# Substitutions in a minibinder against the flagellar chaperone FliS

The target was the flagellar secretion chaperone FliS from Verrucomicrobiota.

Target sequence: MKSNAASYKRAAIMSASPERLILMLYDGALSAMRRAKEGFRMDCVKARNETISNNLIKAQNIFGELQRSLRSDKNAEFSERMFELYEFYNLKLNEANFKKVEEPIDTVIRLFQDIRDAWAEALSKQTAPSTPAPANLSAGVGGGLSLRA

Starting binder sequence: MNESKGIFAIGLLKSIAKLLEISNDEASYKYIKFQFSLIVIVVKDEKESKAYKKSKEAYKEVKKTWKENGKLDAEKLIKKAKEIIKDFKDEINA

In silico complex, binder last:
């Protein structure tokens, strides 16, 4: 295998704007939550619990990375609100994992999908992701973002 | 109205409306309060925007209603959120 899609995807990630990296994290969190939901359909109890837990932890880690990337010294009010938003999602996912129930995952997916779609639409139409919200988020994320998905 | 700010605000309003359809507990109140606060922050430089003014009024009303009643009027707020979404869409296209 002389060249592969993984190498090409890594190069694209390294060249992505901060706004595109945020979108990749958003999609990663949604994907992990959806994979966690697939765990509820597994017959083997061990595989079921491991699939649910591993994927919910992955989604929570992504929201945590987004929280740590916020730069409060640049726009403290916006950063504080975004931190609280990601905290809400993490609390719901923690509940789902602790109780092994699917409903809180559905709640987060439904709420967060609209935010992800709005971010993607704004990015596709213009480079004006430098609005106060994207600009603050871009500055925080761009400075500290480590993409591991 | 700046298109990117309006699009993001619309996303937050859709998220508020969806949450109100399924929950009205304290965690939901906090989420909705912070979402409205974020909307106001995102578009506060649009001082003459009808959508901004209504969002600011909704933010204040959400806090007042919770403080007084310990619950939100989900049907009223969903209607308000949809109304504000329409105003954002109109202002983006203007």
């Amino acid at each position: 295998m002389k060249s592969n899609a993984a190498s090409y995807k890594r190069a694209a990630i390294m060249s992505a704007s901060p706004e595109r990296l945020i979108l990749m994290l958003y999609d990663g969190a949604l994907s992990a939550m959806r994979r966690a939901k697939e765990g509820f359909r597994m017959d083997c109890v061990k595989a079921r619990n491991e699939t649910i837990s591993n994927n919910l932890i992955k989604a929570q880690n992504i929201f945590g990375e987004l929280q740590r990337s916020l730069r409060s010294d640049k726009n403290a009010e916006f950063s504080e609100r975004m931190f609280e938003l990601y905290e809400f999602y993490n609390l719901k996912l923690n509940e789902a994992n602790f109780k092994k129930v699917e409903e809180p995952i559905d709640t987060v997916i439904r709420l967060f999908q609209d935010i992800r779609d709005a971010w993607a639409e704004a990015l596709s139409k213009q480079t004006a992701p430098s609005t106060p919200a994207p600009a603050n988020l871009s500055a925080g994320v761009g400075g500290g973002l480590s993409l591991r998905a | 109205m700046n298109e990117s700010k309006g699009i993001f605000a619309i996303g937050l309003l859709k998220s508020i409306a969806k949450l109100l359809e399924i929950s009205n507990d304290e965690a939901s109140y906090k989420y909705i309060k912070f979402q409205f606060s974020l909307i106001v922050i995102v578009v506060k430089d649009e001082k003459e925007s009808k959508a901004y003014k209504k969002s600011k009024e909704a933010y204040k009303e959400v806090k007042k209603t919770w403080k007084e009643n310990g619950k939100l009027d989900a049907e009223k707020l969903i209607k308000k959120a949809k109304e504000i979404i329409k105003d954002f869409k109109d202002e983006i296209n203007a």

All structures and binding outcomes described here were computed, and none was measured.

## Design 1: positions 34 and 40

Changing phenylalanine 34 to alanine and valine 40 to isoleucine, both in the binder's second helix, was expected to help greatly. Phe34 had rested against the target's Arg81 and Glu84, which alanine only grazed, while position 40 made no lasting contact either way. The binder's Leu19 and Ala27 both gained contact with the target's Phe88, so removing the bulky ring may have let the helices settle better, although neither substitution was tried alone. This design became the current lead.

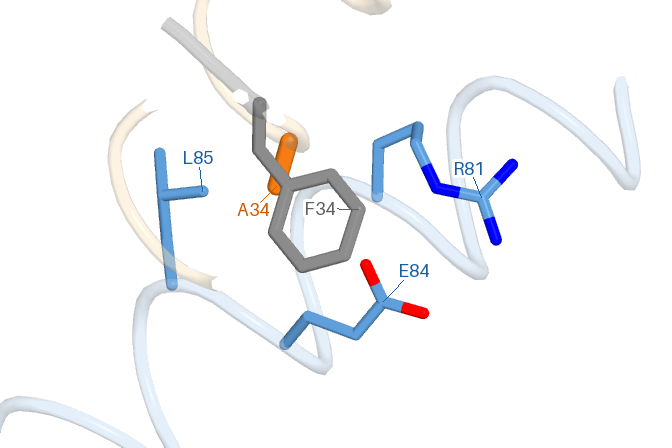
Phenylalanine 34 to alanine beside Arg81, Glu84 and Leu85, with the old side chain in gray, the new one in orange and target residues in blue. Dashes in these pictures mark polar contacts in a single prediction; the text follows the consensus of the predictions, so the two can differ.

## Design 2: positions 2, 27 and 34

Asparagine 2 to phenylalanine, alanine 27 to leucine and alanine 34 to arginine were together expected to hurt badly. Phe2 found no stable partner, Leu27 stayed on the target's Phe88, and Arg34 formed a salt bridge with its Glu84. However, the binder's Ser4 and Ser15 lost their hydrogen bonds to the target backbone. Restoring bulk at position 34 may have disturbed the fit, and the design was dropped.

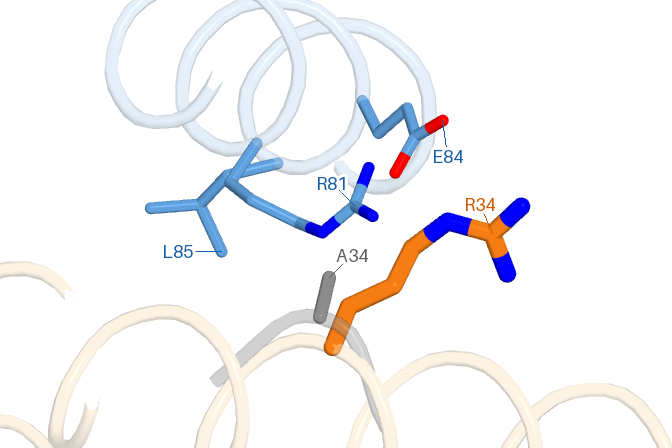
Alanine 34 to arginine, with the target's Arg81, Glu84 and Leu85.

## Design 3: positions 8, 38 and 41

The next design combined phenylalanine 8 to tryptophan, leucine 38 to tyrosine and isoleucine 41 to valine, and was expected to hurt. Trp8 reached the target's Ile115 but no longer Leu145, Tyr38 lost its Leu85, and Val41 traded its Glu77 and Phe78 for Arg81. The binder's Leu12 and Tyr31 also lost hydrophobic contacts, suggesting a poorer fit despite new hydrogen bonds to the target's Arg81. The current lead stayed.

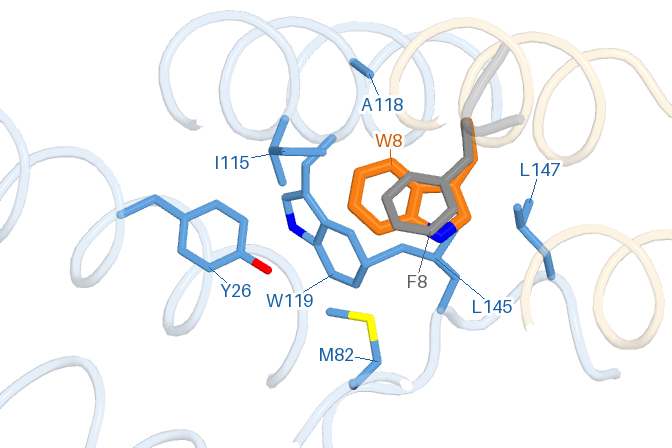
Phenylalanine 8 to tryptophan among target residues including Ile115, Ala118, Trp119 and Leu145.

## Design 4: positions 19 and 38

Leucine 19 to histidine, paired with leucine 38 to isoleucine, was expected to hurt. Both kept their target partners: Phe88 and Leu111 for His19, and Phe78, Arg81, Met82 and Leu85 for Ile38. The losses came along the binder's first helix, at Ile7, Lys14 and Ile22. Polar histidine may have suited its hydrophobic neighbours poorly, or isoleucine's branching may have shifted the packing. Neither was kept.

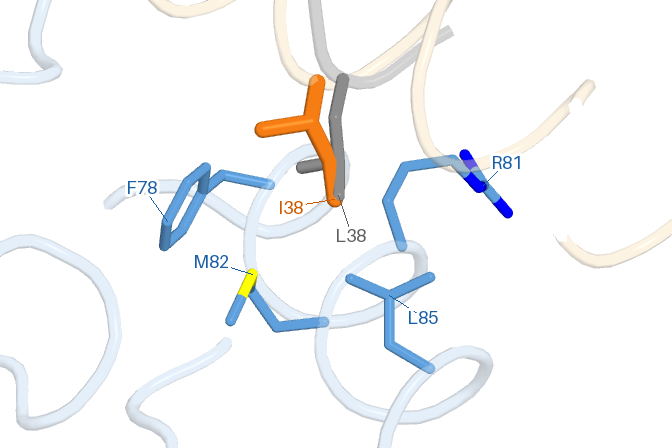
Leucine 38 to isoleucine, with the target's Phe78, Arg81, Met82 and Leu85.

## Design 5: positions 3, 15 and 37

Glutamate 3 to lysine, serine 15 to glutamate and serine 37 to alanine were expected to hurt severely, and were discarded. No reliable bound structure emerged. In the current lead, Glu3 paired with the target's Lys125, Ser15 hydrogen-bonded to the backbone of its Leu111, and Ser37 touched its Arg81. A larger, charged residue wedged against that hydrophobic leucine was a plausible cause.

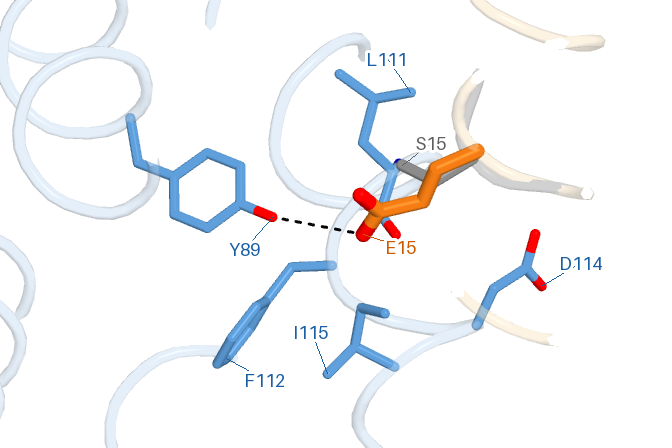
Serine 15 to glutamate near the target's Tyr89, Leu111, Asp114 and Ile115.

## Design 6: positions 3, 18 and 22

Combining glutamate 3 to lysine, lysine 18 to valine and isoleucine 22 to glutamate was expected to hurt. The salt bridges from position 3 to the target's Lys125 and from position 18 to its Asp114 disappeared, with Val18 leaning on its Arg110 and Leu111 instead. Glu22 bonded to the target's Thr107 and Arg110, but apparently did not compensate. The current lead was unchanged.

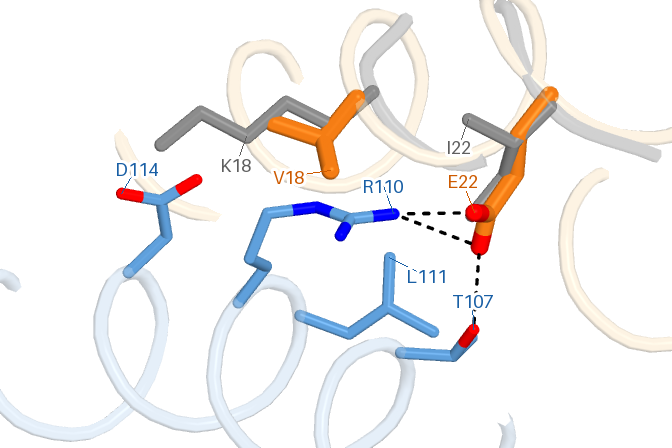
Lysine 18 to valine and isoleucine 22 to glutamate, with the target's Thr107, Arg110, Leu111 and Asp114.

## Design 7: positions 12, 18 and 35

With leucine 12 to isoleucine, lysine 18 to leucine and glutamine 35 to tyrosine, the changes were expected to hurt greatly. The binder could not be placed with confidence and was set aside. Leucine could not reproduce the salt bridge from Lys18 to the target's Asp114. Tyrosine may also have crowded the target's Leu85, where Gln35 had sat, while the branching of Ile12 may have altered packing against its Ile115.

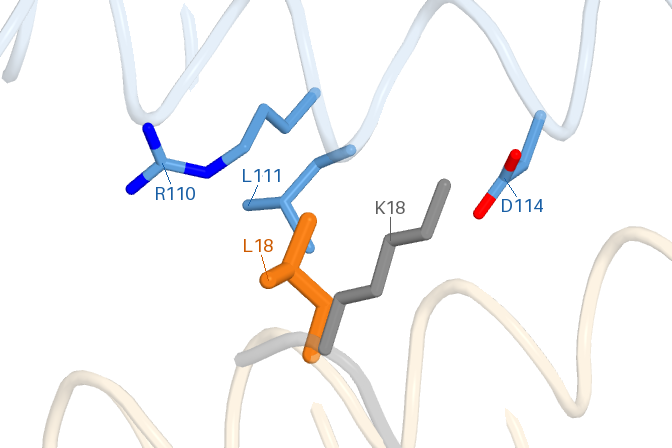
Lysine 18 to leucine, with the target's Arg110, Leu111 and Asp114.

## Design 8: positions 19 and 31

Leucine 19 to arginine and tyrosine 31 to methionine were expected to hurt heavily, and neither was carried forward. The bound arrangement became uncertain. Tyr31 had nestled among the target's Leu85, Phe88, Tyr89 and Leu111, with a hydrogen bond to Tyr89, and Leu19 had shared that patch. Removing the ring and hydroxyl while introducing a charge probably disrupted this hydrophobic centre.

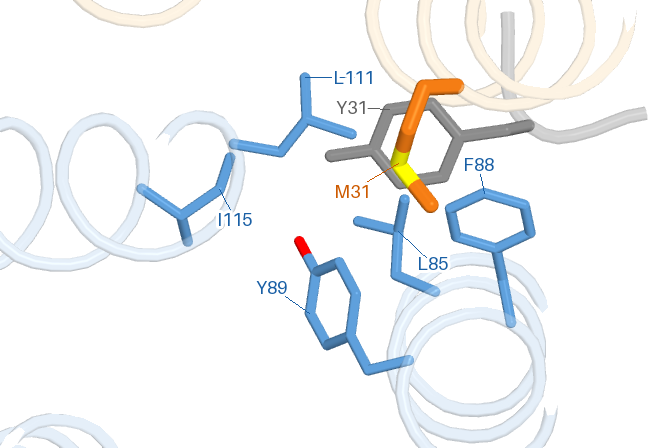
Tyrosine 31 to methionine among the target's Leu85, Phe88, Tyr89, Leu111 and Ile115.

## Design 9: positions 3, 12 and 14

Little difference was expected from glutamate 3 to arginine, leucine 12 to phenylalanine and lysine 14 to arginine. Phe12 and Arg14 preserved contact with the target's Ile115 and Asp114, respectively, as suited substitutions of similar chemistry. Arg3 only brushed the target's Lys125, and Ser4 left its Ala122, but new packing by the binder's Phe8 may have offset this. The current lead remained.

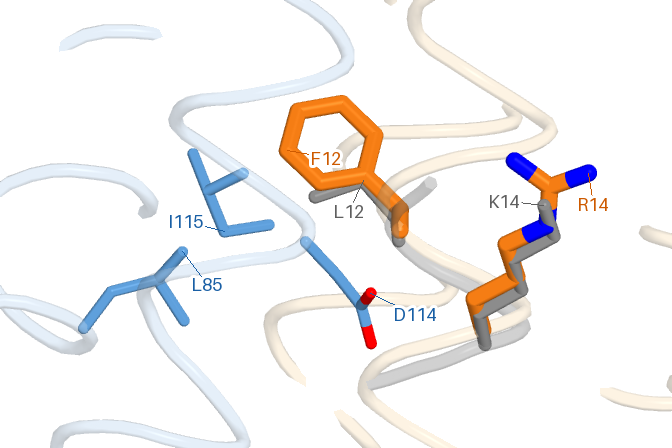
Leucine 12 to phenylalanine and lysine 14 to arginine, with the target's Leu85, Asp114 and Ile115.

## Design 10: positions 15 and 18

Serine 15 to phenylalanine with lysine 18 to serine was expected to hurt badly. The pair gave no dependable complex and was dropped. Ser15 had sat close to the backbone of the target's Leu111, probably leaving no room for a ring, and Ser18 was likely too short to replace lysine's link to the target's Asp114.

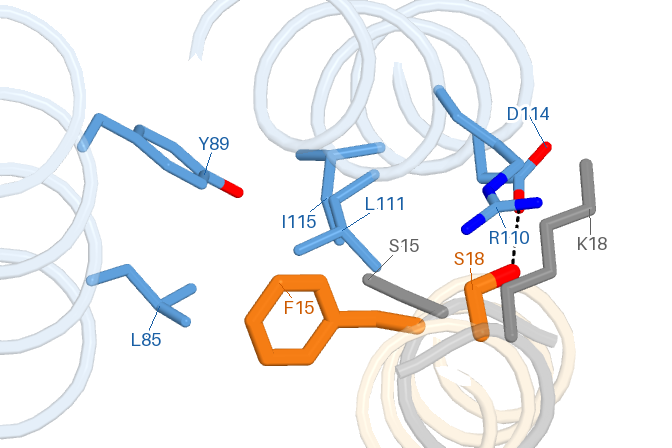
Serine 15 to phenylalanine and lysine 18 to serine near the target's Arg110, Leu111, Asp114 and Ile115.

## Design 11: positions 18 and 27

Lysine 18 to glutamine and alanine 27 to proline were expected to neither help nor hurt appreciably. Gln18 replaced the salt bridge with hydrogen bonds to the target's Asp114 and Arg110, suggesting that a long polar side chain could serve without a charge. Pro27 kept the target's Phe88 and added its Leu91. The current lead was retained.

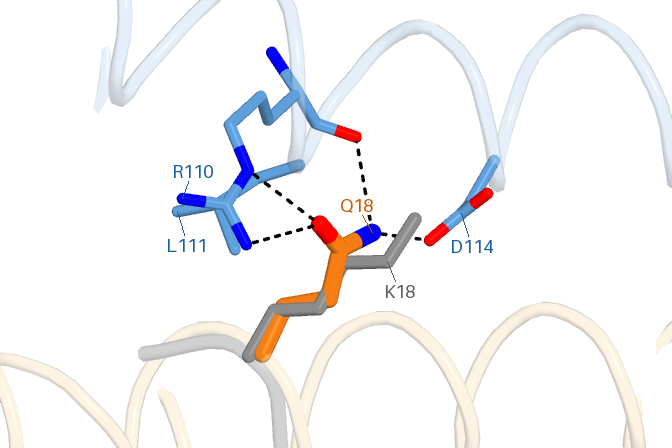
Lysine 18 to glutamine, with the target's Arg110, Leu111 and Asp114.

## Design 12: positions 7, 22 and 35

A design carrying isoleucine 7 to asparagine, isoleucine 22 to glutamine and glutamine 35 to phenylalanine was expected to hurt severely. Its position on the target was unresolved, and it went no further. Ile7 had lain across the target's Ala118, Glu121, Ala122 and Lys125, and Ile22 against its Thr107. Polar replacements probably weakened packing at both ends of the first helix, while Phe35 again put a ring beside the target's Leu85.

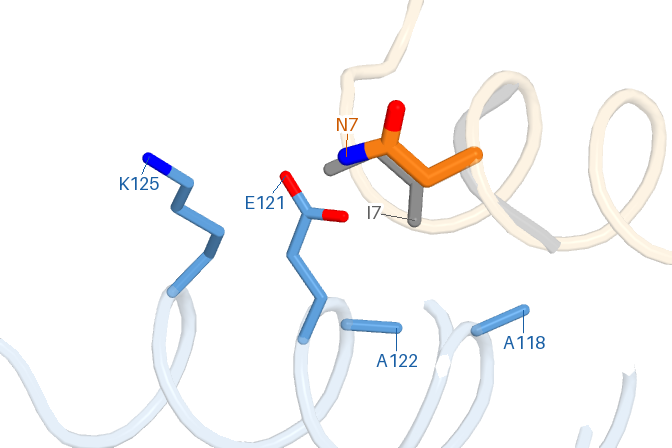
Isoleucine 7 to asparagine, laid onto the earlier design's pose, with the target's Ala118, Glu121, Ala122 and Lys125.

## Design 13: positions 3 and 28

Glutamate 3 to alanine and serine 28 to glutamine were expected to hurt greatly, and were not kept. Ala3 lost the target's Lys125, position 28 still only skimmed its Phe88, and the binder's Ile22 shifted from the target's Thr107 to Arg110. These contacts did not explain so large a drop, since design 9 had tolerated losing the same salt bridge.

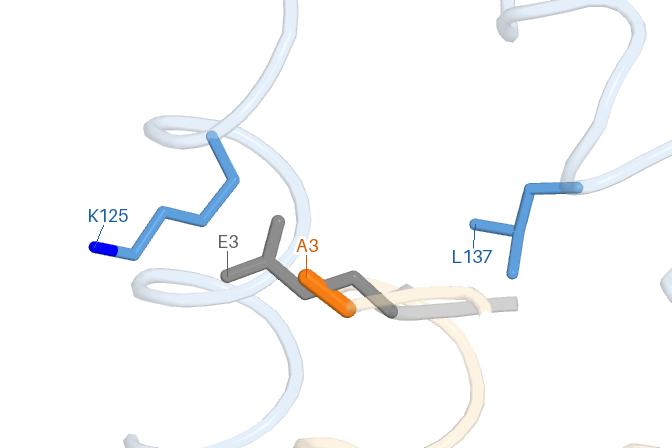
Glutamate 3 to alanine, with the target's Lys125 and Leu137.

## Design 14: positions 15, 27 and 35

Serine 15 to alanine, alanine 27 to glutamate and glutamine 35 to alanine were together expected to help. Ala15 exchanged a backbone hydrogen bond for nonpolar contact with the target's Leu111. Glu27 stayed on the target's Phe88 and added a salt bridge to its Lys92, while Ala35 largely withdrew from its Leu85. Less crowding and the new charge pair could both have contributed. This design became the current lead.

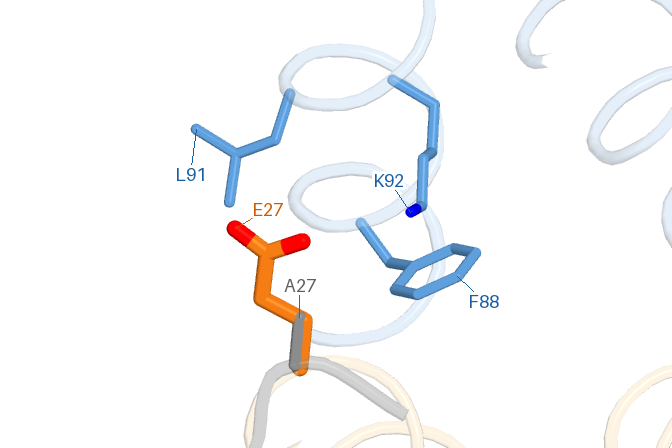
Alanine 27 to glutamate, with the target's Phe88, Leu91 and Lys92.

## Design 15: positions 3, 15 and 27

Glutamate 3 to phenylalanine, alanine 15 to serine and glutamate 27 to arginine were expected to change little. Phe3 lay against the target's Glu121 and Lys125, Ser15 regained its hydrogen bond, and Arg27 paired with the target's Glu95 instead of Lys92. That edge apparently offered a partner for either charge. The binder's Ile7 and Ile22 lost some packing, and the current lead stood.

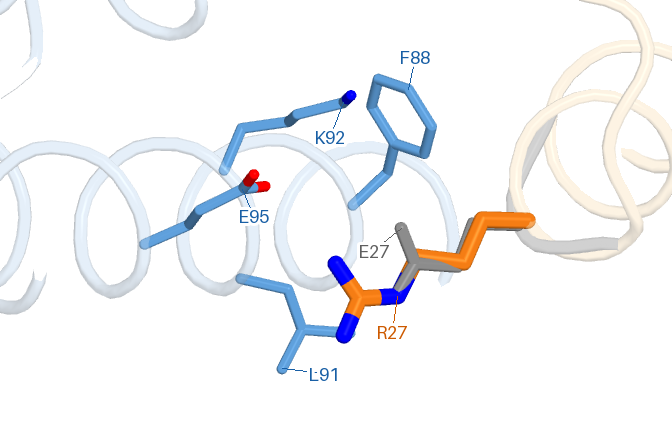
Glutamate 27 to arginine, with the target's Phe88, Leu91, Lys92 and Glu95.

## Design 16: positions 5, 11 and 12

Lysine 5 to glutamine, glycine 11 to arginine and leucine 12 to tryptophan were expected to hurt heavily. Position 5 stayed out of steady contact, Arg11 formed a salt bridge with the target's Asp114, and Trp12 reached its Phe78 as well as Ile115. Yet the binder's Ile7 and Lys14 lost contacts, suggesting that the added bulk displaced the first helix. The substitutions were dropped.

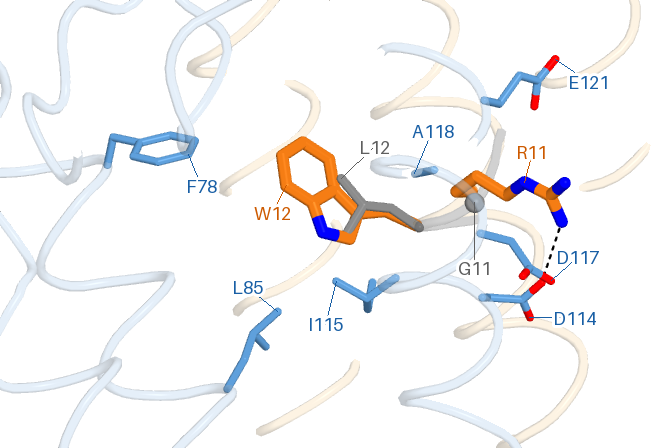
Glycine 11 to arginine and leucine 12 to tryptophan near the target's Phe78, Asp114, Ile115 and Ala118.

## What the predictions favored

Design 14 was the best overall, with a confidently modelled interface and far better predicted binding than the start. It carried Ala15, Glu27, Ala34, Ala35 and Ile40.

Final binder sequence: MNESKGIFAIGLLKAIAKLLEISNDEESYKYIKAAFSLIIIVVKDEKESKAYKKSKEAYKEVKKTWKENGKLDAEKLIKKAKEIIKDFKDEINA

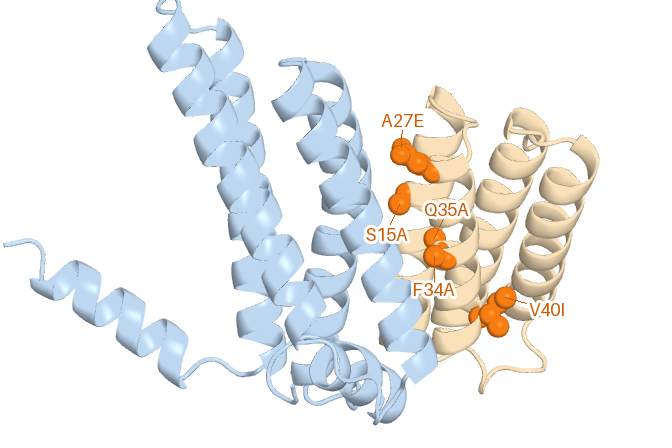
The final complex, with the target in pale blue, the binder in pale orange and side chains that differ from the start as orange spheres.

Because substitutions came in groups, preferences at single positions remained inferences. The predictions favored a hydrophobic centre, with the binder's Tyr31 and Leu19 on the target's Phe88 and Leu111, and Leu38 and Ile41 around its Phe78. Along the first helix, they favored Ile7 and Phe8 near the target's Ala118, leucine or phenylalanine at position 12 against its Ile115, and Ile22 against its Thr107.

At the edges, they favored lysine or glutamine at binder position 18 for the target's Asp114, and accepted either charge at position 27. Small residues fared best at binder positions 11, 15, 34 and 35. The changes to avoid were added bulk at those sites and polar replacements in the hydrophobic patches, even when they offered a new salt bridge.